Mutations in a nanobody designed against the bacterial toxin HicA

HicA target sequence: MGQFEKILLKILCGTKDKDIDFADLCKVLGHLDFKERISGSHHIFHKDGMDEIINIQPNGSKAKPYQVKQVRQIILKYKLGGGIDA

Starting nanobody, numbered sequentially along the chain: QVQLQESGGGLVQAGGSLRLSCATSTHLSNFQALAWFRQAPGKEREFVAVLLRIFGLTDYANSVKNRFTISRDNAKNTVYLQMNSLKPEDTAVYYCAAGQDQSKFAQPGRYDNWGQGTQVTVSS

Computed backbone of the complex, before any changes:
């Protein structure tokens, strides 16, 4: 199982939100075809066809738990994951 | 009303193999998560394996990793659990579950539909 799939399962599992590396959260968004723009410490992600913008900042090397939850909710709301029917 | 029915349980010696089947009354694509749980006497129902719609990802309880494999046959509306290298500790009633929430997938409360269970007994 690849690194992307391990990180995605960890996010979806929902029991390890305090233990997600910020770089790993950004990698997952990149693999889901979000485009990234960096403004100061903010990493701003957008995806064509979505109105929502994901604006995240690191807490040291870690992602903030509420931002992990927000990313998880967007993944589920829009059924992101390629090749999976609604 | 969705129906799930497990089959394939039985008595097997330690080191043996079994394949459980879970037939559903609807297309598997109607679910976001398909899972197996098990319950030994006097214990709580515990997570065994999940198959998620997102990327077809699978995950397993640590106790069964590398021994159990979840899979599906969409044409037959059936989910499988291949169980290899069985141990007496695997003895339990095995339940098929289906749900619409891919998050927190190891929690039984995430699943809206359950089968009746099939007994697996592993003798030493």
């Amino acid at each position: 199982m690849g690194q992307f799939e391990k990180i995605l399962l960890k996010i979806l599992c929902g029991t390890k939100d305090k233990d997600i590396d910020f770089a790993d959260l950004c990698k997952v968004l990149g693999h889901l075809d979000f485009k990234e723009r960096i403004s100061g410490s903010h990493h701003i992600f957008h995806k064509d066809g979505m109105d929502e913008i994901i604006n995240i900042q690191p807490n040291g090397s870690k992602a903030k738990p509420y931002q992990v939850k927000q990313v998880r909710q967007i993944i589920l709301k829009y059924k992101l994951g390629g090749g999976i029917d609604a | 009303q969705v129906q799930l029915q497990e089959s394939g349980g039985g008595l097997v010696q330690a080191g043996g193999s079994l394949r459980l089947s879970c037939a559903t009354s609807t297309h598997l694509s109607n679910f976001q998560a398909l899972a197996w749980f098990r319950q030994a006497p006097g214990k709580e129902r515990e997570f065994v394996a999940v198959l998620l719609r997102i990327f077809g990802l699978t995950d397993y309880a640590n106790s069964v990793k590398n021994r159990f494999t979840i899979s599906r046959d969409n044409a037959k509306n059936t989910v499988y659990l291949q169980m290899n290298s069985l141990k007496p500790e695997d003895t339990a009633v095995y339940y098929c579950a289906a749900g619409q929430d891919q998050s927190k997938f190891a929690q039984p409360g995430r699943y809206d539909n359950w089968g009746q269970g099939t007994q697996v007994t592993v003798s030493s």

All structures and binding outcomes described here were computed, not measured.

Variant 1. The binder's Phe55 was mutated to Leu and Lys104 to Pro. Phe55, in CDR2, had rested against target Phe4, Leu8, Leu32 and Gly81, while Lys104, in CDR3, had made backbone hydrogen bonds with target Leu12 and Cys13. The pair produced looser predicted binding than the starting sequence, which remained the working design. No reliable pose emerged. Leucine may have underfilled the hydrophobic site, and proline lacks a backbone NH to donate.

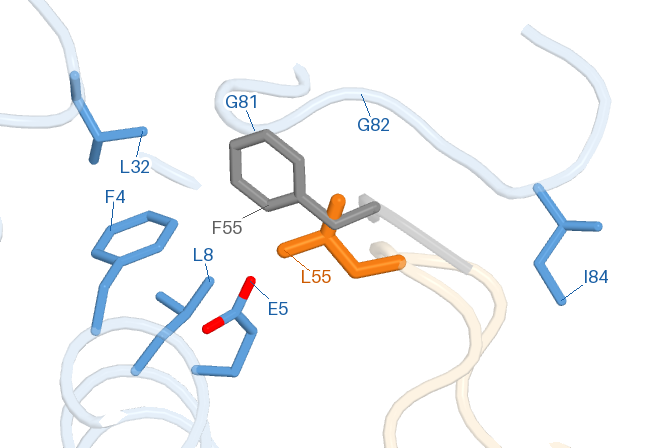
Phe55 to Leu near target Phe4, Leu8, Leu32 and Gly81, with the old side chain gray, the new one orange and target residues blue. In every panel, a dashed line is a polar contact in that particular model; the description keeps to bonds found in a majority of the models.

Variant 2. Phe55 was mutated to Tyr, and Ala106, a CDR3 residue with no consistent target contact, to Arg. This binder outperformed the starting sequence in the prediction and became the working design. Tyr55 kept all of phenylalanine's partners, and Arg106 grazed target Cys13. The binder's Leu51 and Arg72 also gained contact with target Ile84, and its Arg53 with target Gly83. The broader interface may explain the gain, though neither mutation could be credited alone.

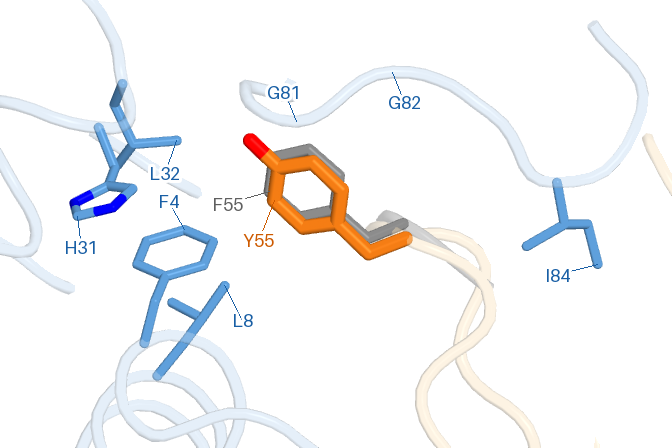
Phe55 to Tyr beside target Phe4, Leu8, Leu32 and Gly81.

Variant 3. Tyr55 was mutated to His and Gly56 to Tyr. The former had occupied the target's Phe4, Leu8 and Leu32 site, and the latter had only brushed target Ile84. Predicted binding was much weaker than for the working design, and the complex could not be modelled with confidence. Histidine was perhaps too polar for this site, or the CDR2 loop could not accommodate a large ring at 56.

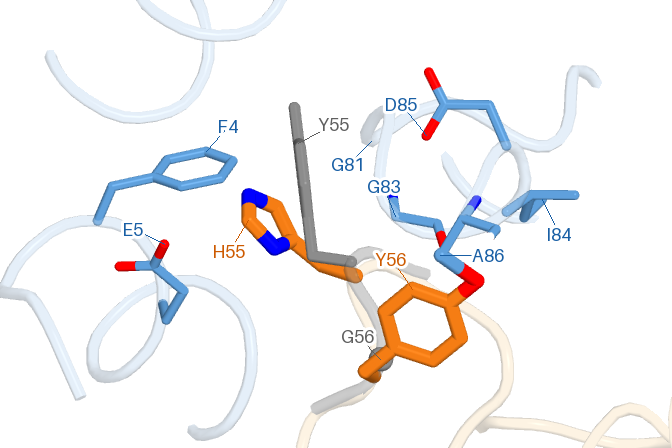
Tyr55 to His and Gly56 to Tyr, with target Phe4, Glu5, Gly81 and Ile84.

Variant 4. In CDR2, Thr58 was mutated to Ile and Asp59 to Lys. Both had lightly touched target Leu9, and Thr58 also target Met1. The mutations were expected to weaken binding greatly, and no dependable pose was found. Such marginal contacts did not explain the loss, although the charge reversal at 59 may have contributed.

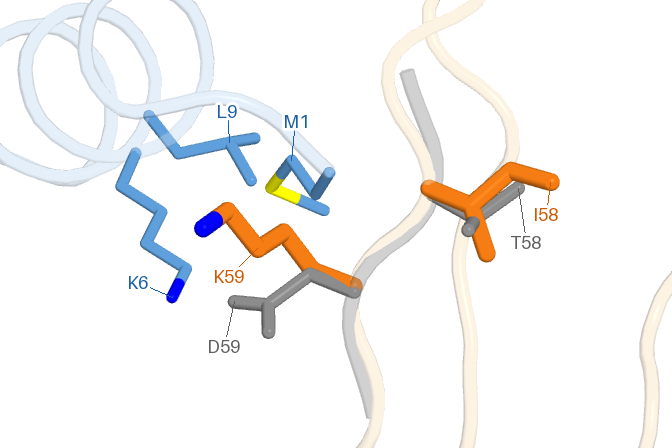
Thr58 to Ile and Asp59 to Lys, laid onto the earlier design's pose near target Met1, Lys6 and Leu9.

Variant 5. Tyr55 was returned to Phe, and Lys104, then hydrogen-bonded through its backbone to target Leu12, was mutated to His. With both in the sequence, predicted affinity was higher, and this became the working design. Phe55 kept the same packing partners and added a backbone hydrogen bond to target Gly81. His104 preserved the bond to Leu12 and also lay against target Gly14. Either addition could have helped, since a backbone bond can anchor a loop and a flat ring can sit close to a glycine.

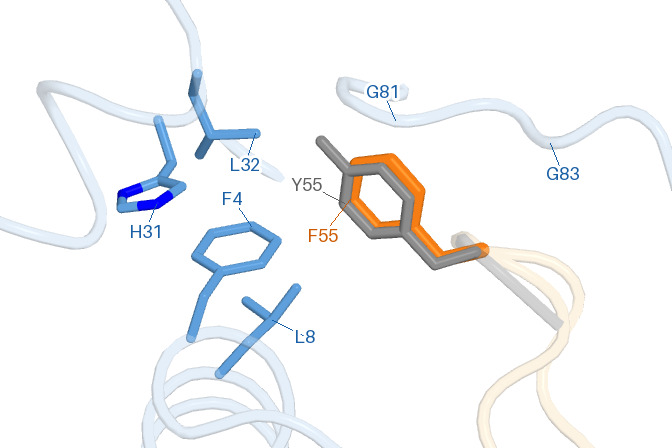
Tyr55 to Phe among target Phe4, Leu8, Leu32 and Gly81.

Variant 6. Gly56, which now had no regular contact, was mutated to Gln, and Ser103, which lay against target Arg72, to Asn. The mutations yielded a far looser predicted binder than the working design, with no trustworthy pose. Both enlarged a small residue, so crowding in either loop was a possible cause.

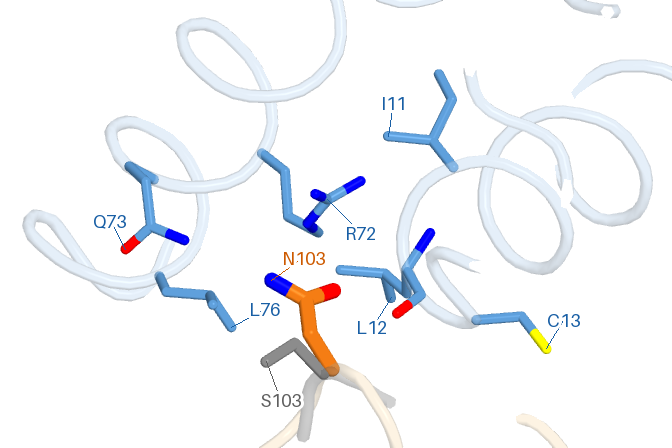
Ser103 to Asn, laid onto the earlier design's pose near target Leu12, Cys13, Arg72 and Leu76.

Variant 7. Ile54 was mutated to Val and Gln102 to Leu. Ile54 had been in contact with target Leu8 and Leu80, whereas Gln102 had only skimmed target Leu12 and Leu76. Compared with the working design, the pair gave much looser predicted binding. Val54 reached only target Gly81, and Leu102 settled against target Leu12. The shorter valine had lost both leucine partners, a plausible cost, but Leu102 may also have been unfavorable.

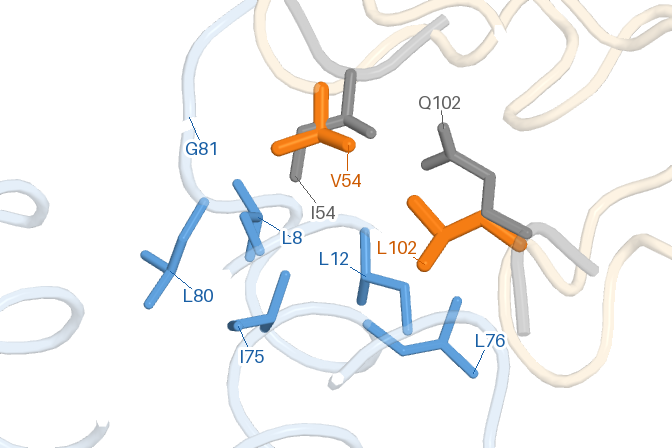
Ile54 to Val and Gln102 to Leu, with target Leu8, Leu12, Leu76, Leu80 and Gly81.

Variant 8. Arg53, in light contact with target Gly81 and Gly83, was mutated to Leu, and Gln102, at the edge of target Leu12 and Leu76, to Trp. This binder was predicted to underperform the working design by a wide margin, and its placement was uncertain. Tryptophan may have been too bulky beside the target's helices, or arginine may have mattered more than its light contacts implied.

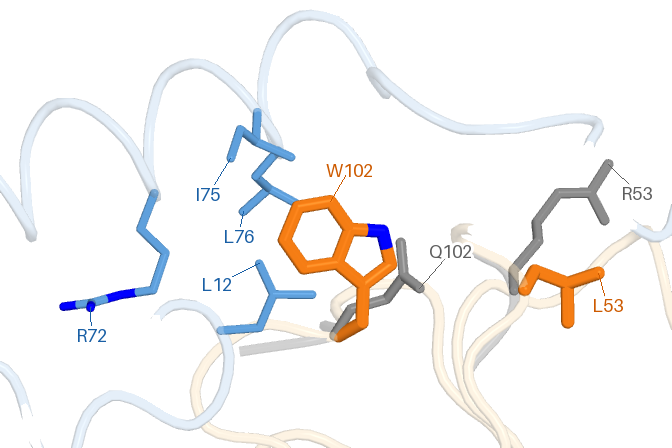
Gln102 to Trp and Arg53 to Leu, with target Leu12, Arg72, Ile75 and Leu76.

Variant 9. Asp59 was mutated to Leu and Phe105 to Val. Both had contacted target Leu9, and the Phe105 ring had also covered target Leu12 and Cys13. The variant was expected to bind far more weakly than the working design and gave no credible pose. Valine probably could not span this hydrophobic helix face, although the loss of Asp59 could not be excluded as a cause.

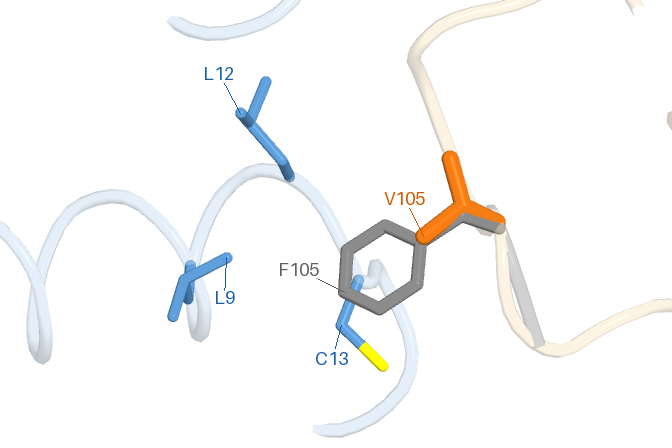
Phe105 to Val, laid onto the earlier design's pose against target Leu9, Leu12 and Cys13.

Variant 10. The binder's Gln32, in CDR1, was mutated to Asn, and Gly56 to Ser. Neither had held a lasting contact with the target. The pair was expected to improve binding and was carried forward in the working design. The new residues made no consistent contacts either, leaving the gain unexplained. An indirect effect on loop shape was possible.

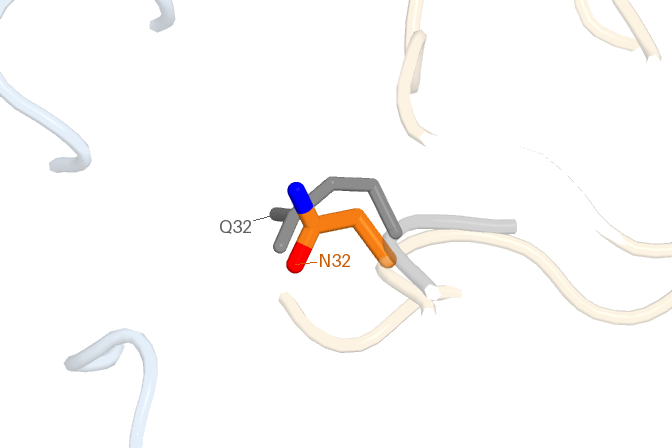
Gln32 to Asn in the binder, with no target residue close enough to be drawn.

Variant 11. Leu52, which just reached target Leu9 and Leu12, was mutated to Val, and Phe55, with its hydrophobic packing and backbone bond to target Gly81, to Pro. With these in place, predicted affinity was much lower, and no pose was well supported. Proline removed the aromatic ring and constrained the backbone, making it the likelier cause.

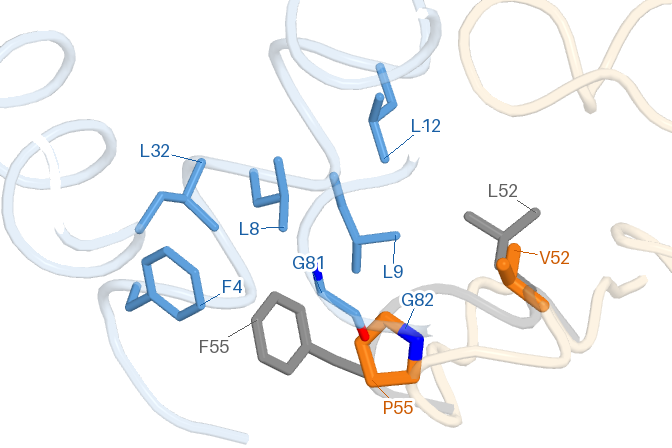
Phe55 to Pro and Leu52 to Val, laid onto the earlier design's pose near target Phe4, Leu8, Leu9, Leu12 and Gly81.

Variant 12. Arg53 was mutated to Asn and Ile54 to Tyr. Arg53 had by then lain along target Gly83 and Ile84, and Ile54 against target Leu12, Leu80 and Gly81. The mutations yielded a much looser predicted binder without a reliable pose. Asparagine may have lacked the reach of arginine, and tyrosine may have overfilled a space suited to isoleucine.

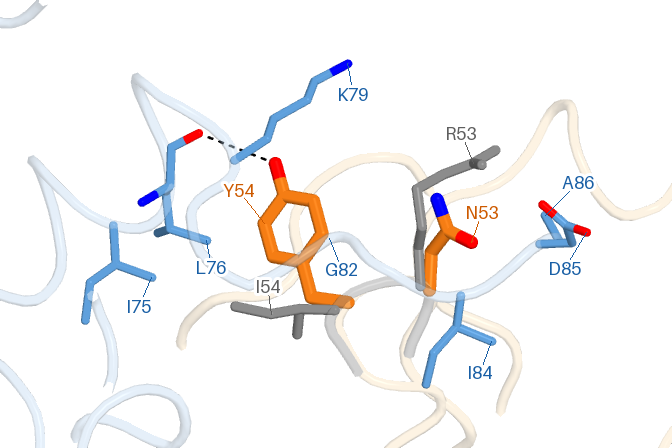
Ile54 to Tyr and Arg53 to Asn, with target Ile75, Leu76, Lys79 and Ile84.

Variant 13. Phe55 was mutated to Asn and His104 to Val. Both had combined packing with a backbone hydrogen bond, to target Gly81 and Leu12 respectively. Modelled binding was far looser than for the working design, and the binder could not be placed with confidence. A small polar amide probably suited the hydrophobic site poorly, while branched valine may have disturbed the CDR3 backbone.

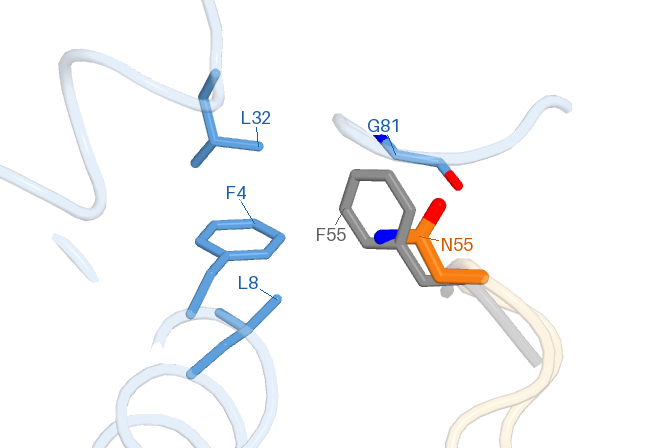
Phe55 to Asn, laid onto the earlier design's pose among target Phe4, Leu8, Leu32 and Gly81.

Variant 14. Leu52, at the margin of target Leu9 and Leu12, was mutated to Asp, and Arg106, which rested on target Cys13, to Pro. This binder fell well short of the working design in the prediction and had no convincing pose. A charge beside two leucines was probably costly, and proline may have distorted the loop next to Phe105.

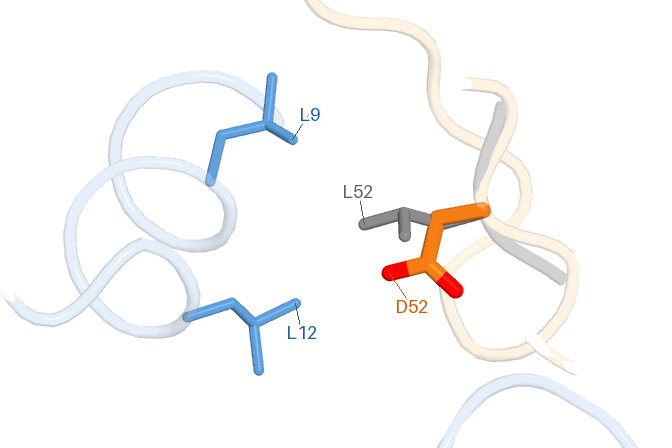
Leu52 to Asp, laid onto the earlier design's pose beside target Leu9 and Leu12.

Variant 15. Arg53, the partner of target Gly83 and Ile84, was mutated to Leu, and Asp101, a CDR3 residue without a stable contact, to Glu. The variant was predicted to bind much more weakly than the working design. Leu53 only grazed target Gly82, and Glu101 stayed off the target. Loss of arginine's long reach along this target loop was the likelier explanation, consistent with variants 8 and 12.

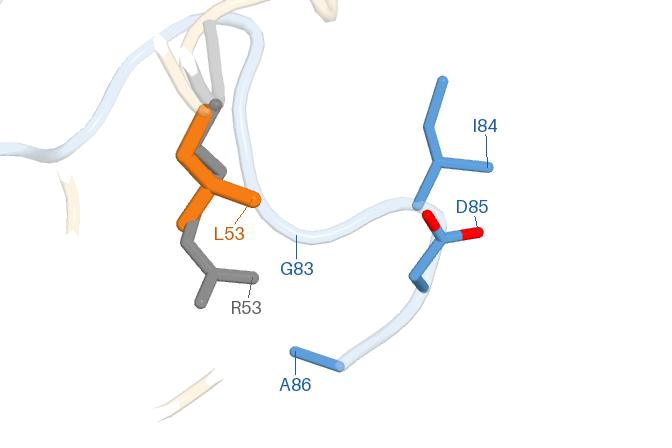
Arg53 to Leu near target Gly83, Ile84, Asp85 and Ala86.

Variant 16. Phe55 was mutated to Tyr again, and Leu57, which lay across target Glu5, Leu8 and Leu9, to Ile. The pair was expected to weaken binding substantially. Both residues kept their partners, and the backbone bond to target Gly81 survived, so the contacts did not account for the loss. Tyr55 had been tolerated in variant 2, which cast some suspicion on isoleucine's different branching.

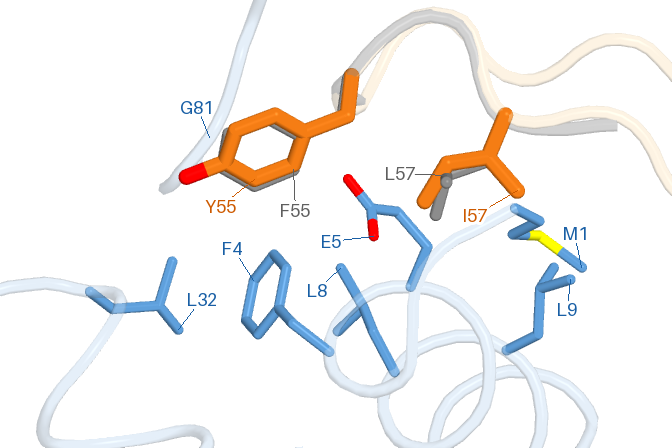
Phe55 to Tyr and Leu57 to Ile, with target Phe4, Glu5, Leu8, Leu9, Leu32 and Gly81.

Variant 17. Gln102, in slight contact with target Leu12 and Leu76, was mutated to Leu, and His104, which engaged target Leu12 and Gly14, to Tyr. With both present, predicted affinity was far lower. Yet Leu102 packed more fully against both leucines, and Tyr104 kept histidine's interactions while adding a hydrogen bond to target Arg72. The contacts offered no explanation, although all three variants that replaced Gln102 with a hydrophobic residue fared poorly.

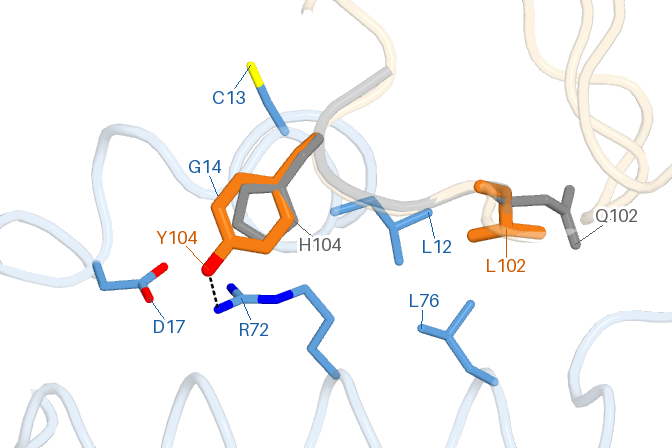
His104 to Tyr and Gln102 to Leu, with target Leu12, Gly14, Arg72 and Leu76.

The best design overall was variant 10. It differed from the start by Gln32 to Asn, Gly56 to Ser, Lys104 to His and Ala106 to Arg, with Phe55 restored. Its predicted binding was far better than that of the starting nanobody, and its interface was modelled with moderate confidence.

Final nanobody sequence: QVQLQESGGGLVQAGGSLRLSCATSTHLSNFNALAWFRQAPGKEREFVAVLLRIFSLTDYANSVKNRFTISRDNAKNTVYLQMNSLKPEDTAVYYCAAGQDQSHFRQPGRYDNWGQGTQVTVSS

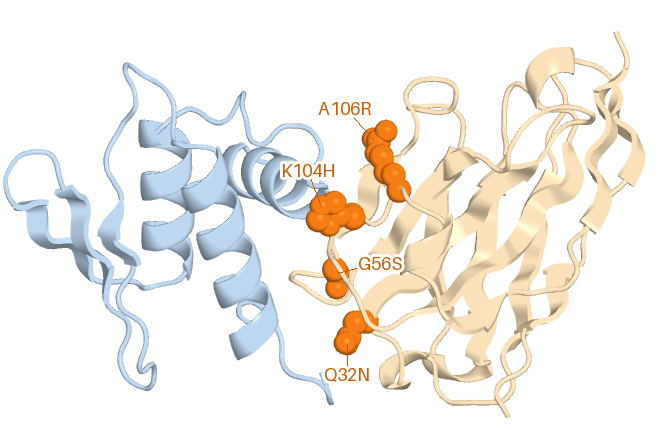
The final complex, with the target pale blue, the binder pale orange and side chains that differ from the start as orange spheres.

The predictions favored a binder that covered HicA's hydrophobic helical surface with CDR2 and CDR3 and made backbone hydrogen bonds to target Gly81 and Leu12. In CDR2, they favored an aromatic ring at 55, with Phe in the best design, against target Phe4, Leu8 and Leu32. Around it were the long Arg53 along target Gly83 and Ile84, Ile54 against target Leu12 and Leu80, a small residue at 56, Leu57 across target Glu5, Leu8 and Leu9, and Asp59 beside target Leu9. In CDR3, they favored His104 against target Gly14, the large Phe105 ring over target Leu9, Leu12 and Cys13, and Arg106 on target Cys13.

The changes to avoid, according to the predictions, were small or strongly polar residues at 55, shorter side chains at 52, 53 or 105, a change of size at 54, bulk at 56, hydrophobic residues at 102 and proline in the contact loops. Because every variant carried two mutations, each of these preferences remained an inference, and added contacts alone did not ensure better predicted binding.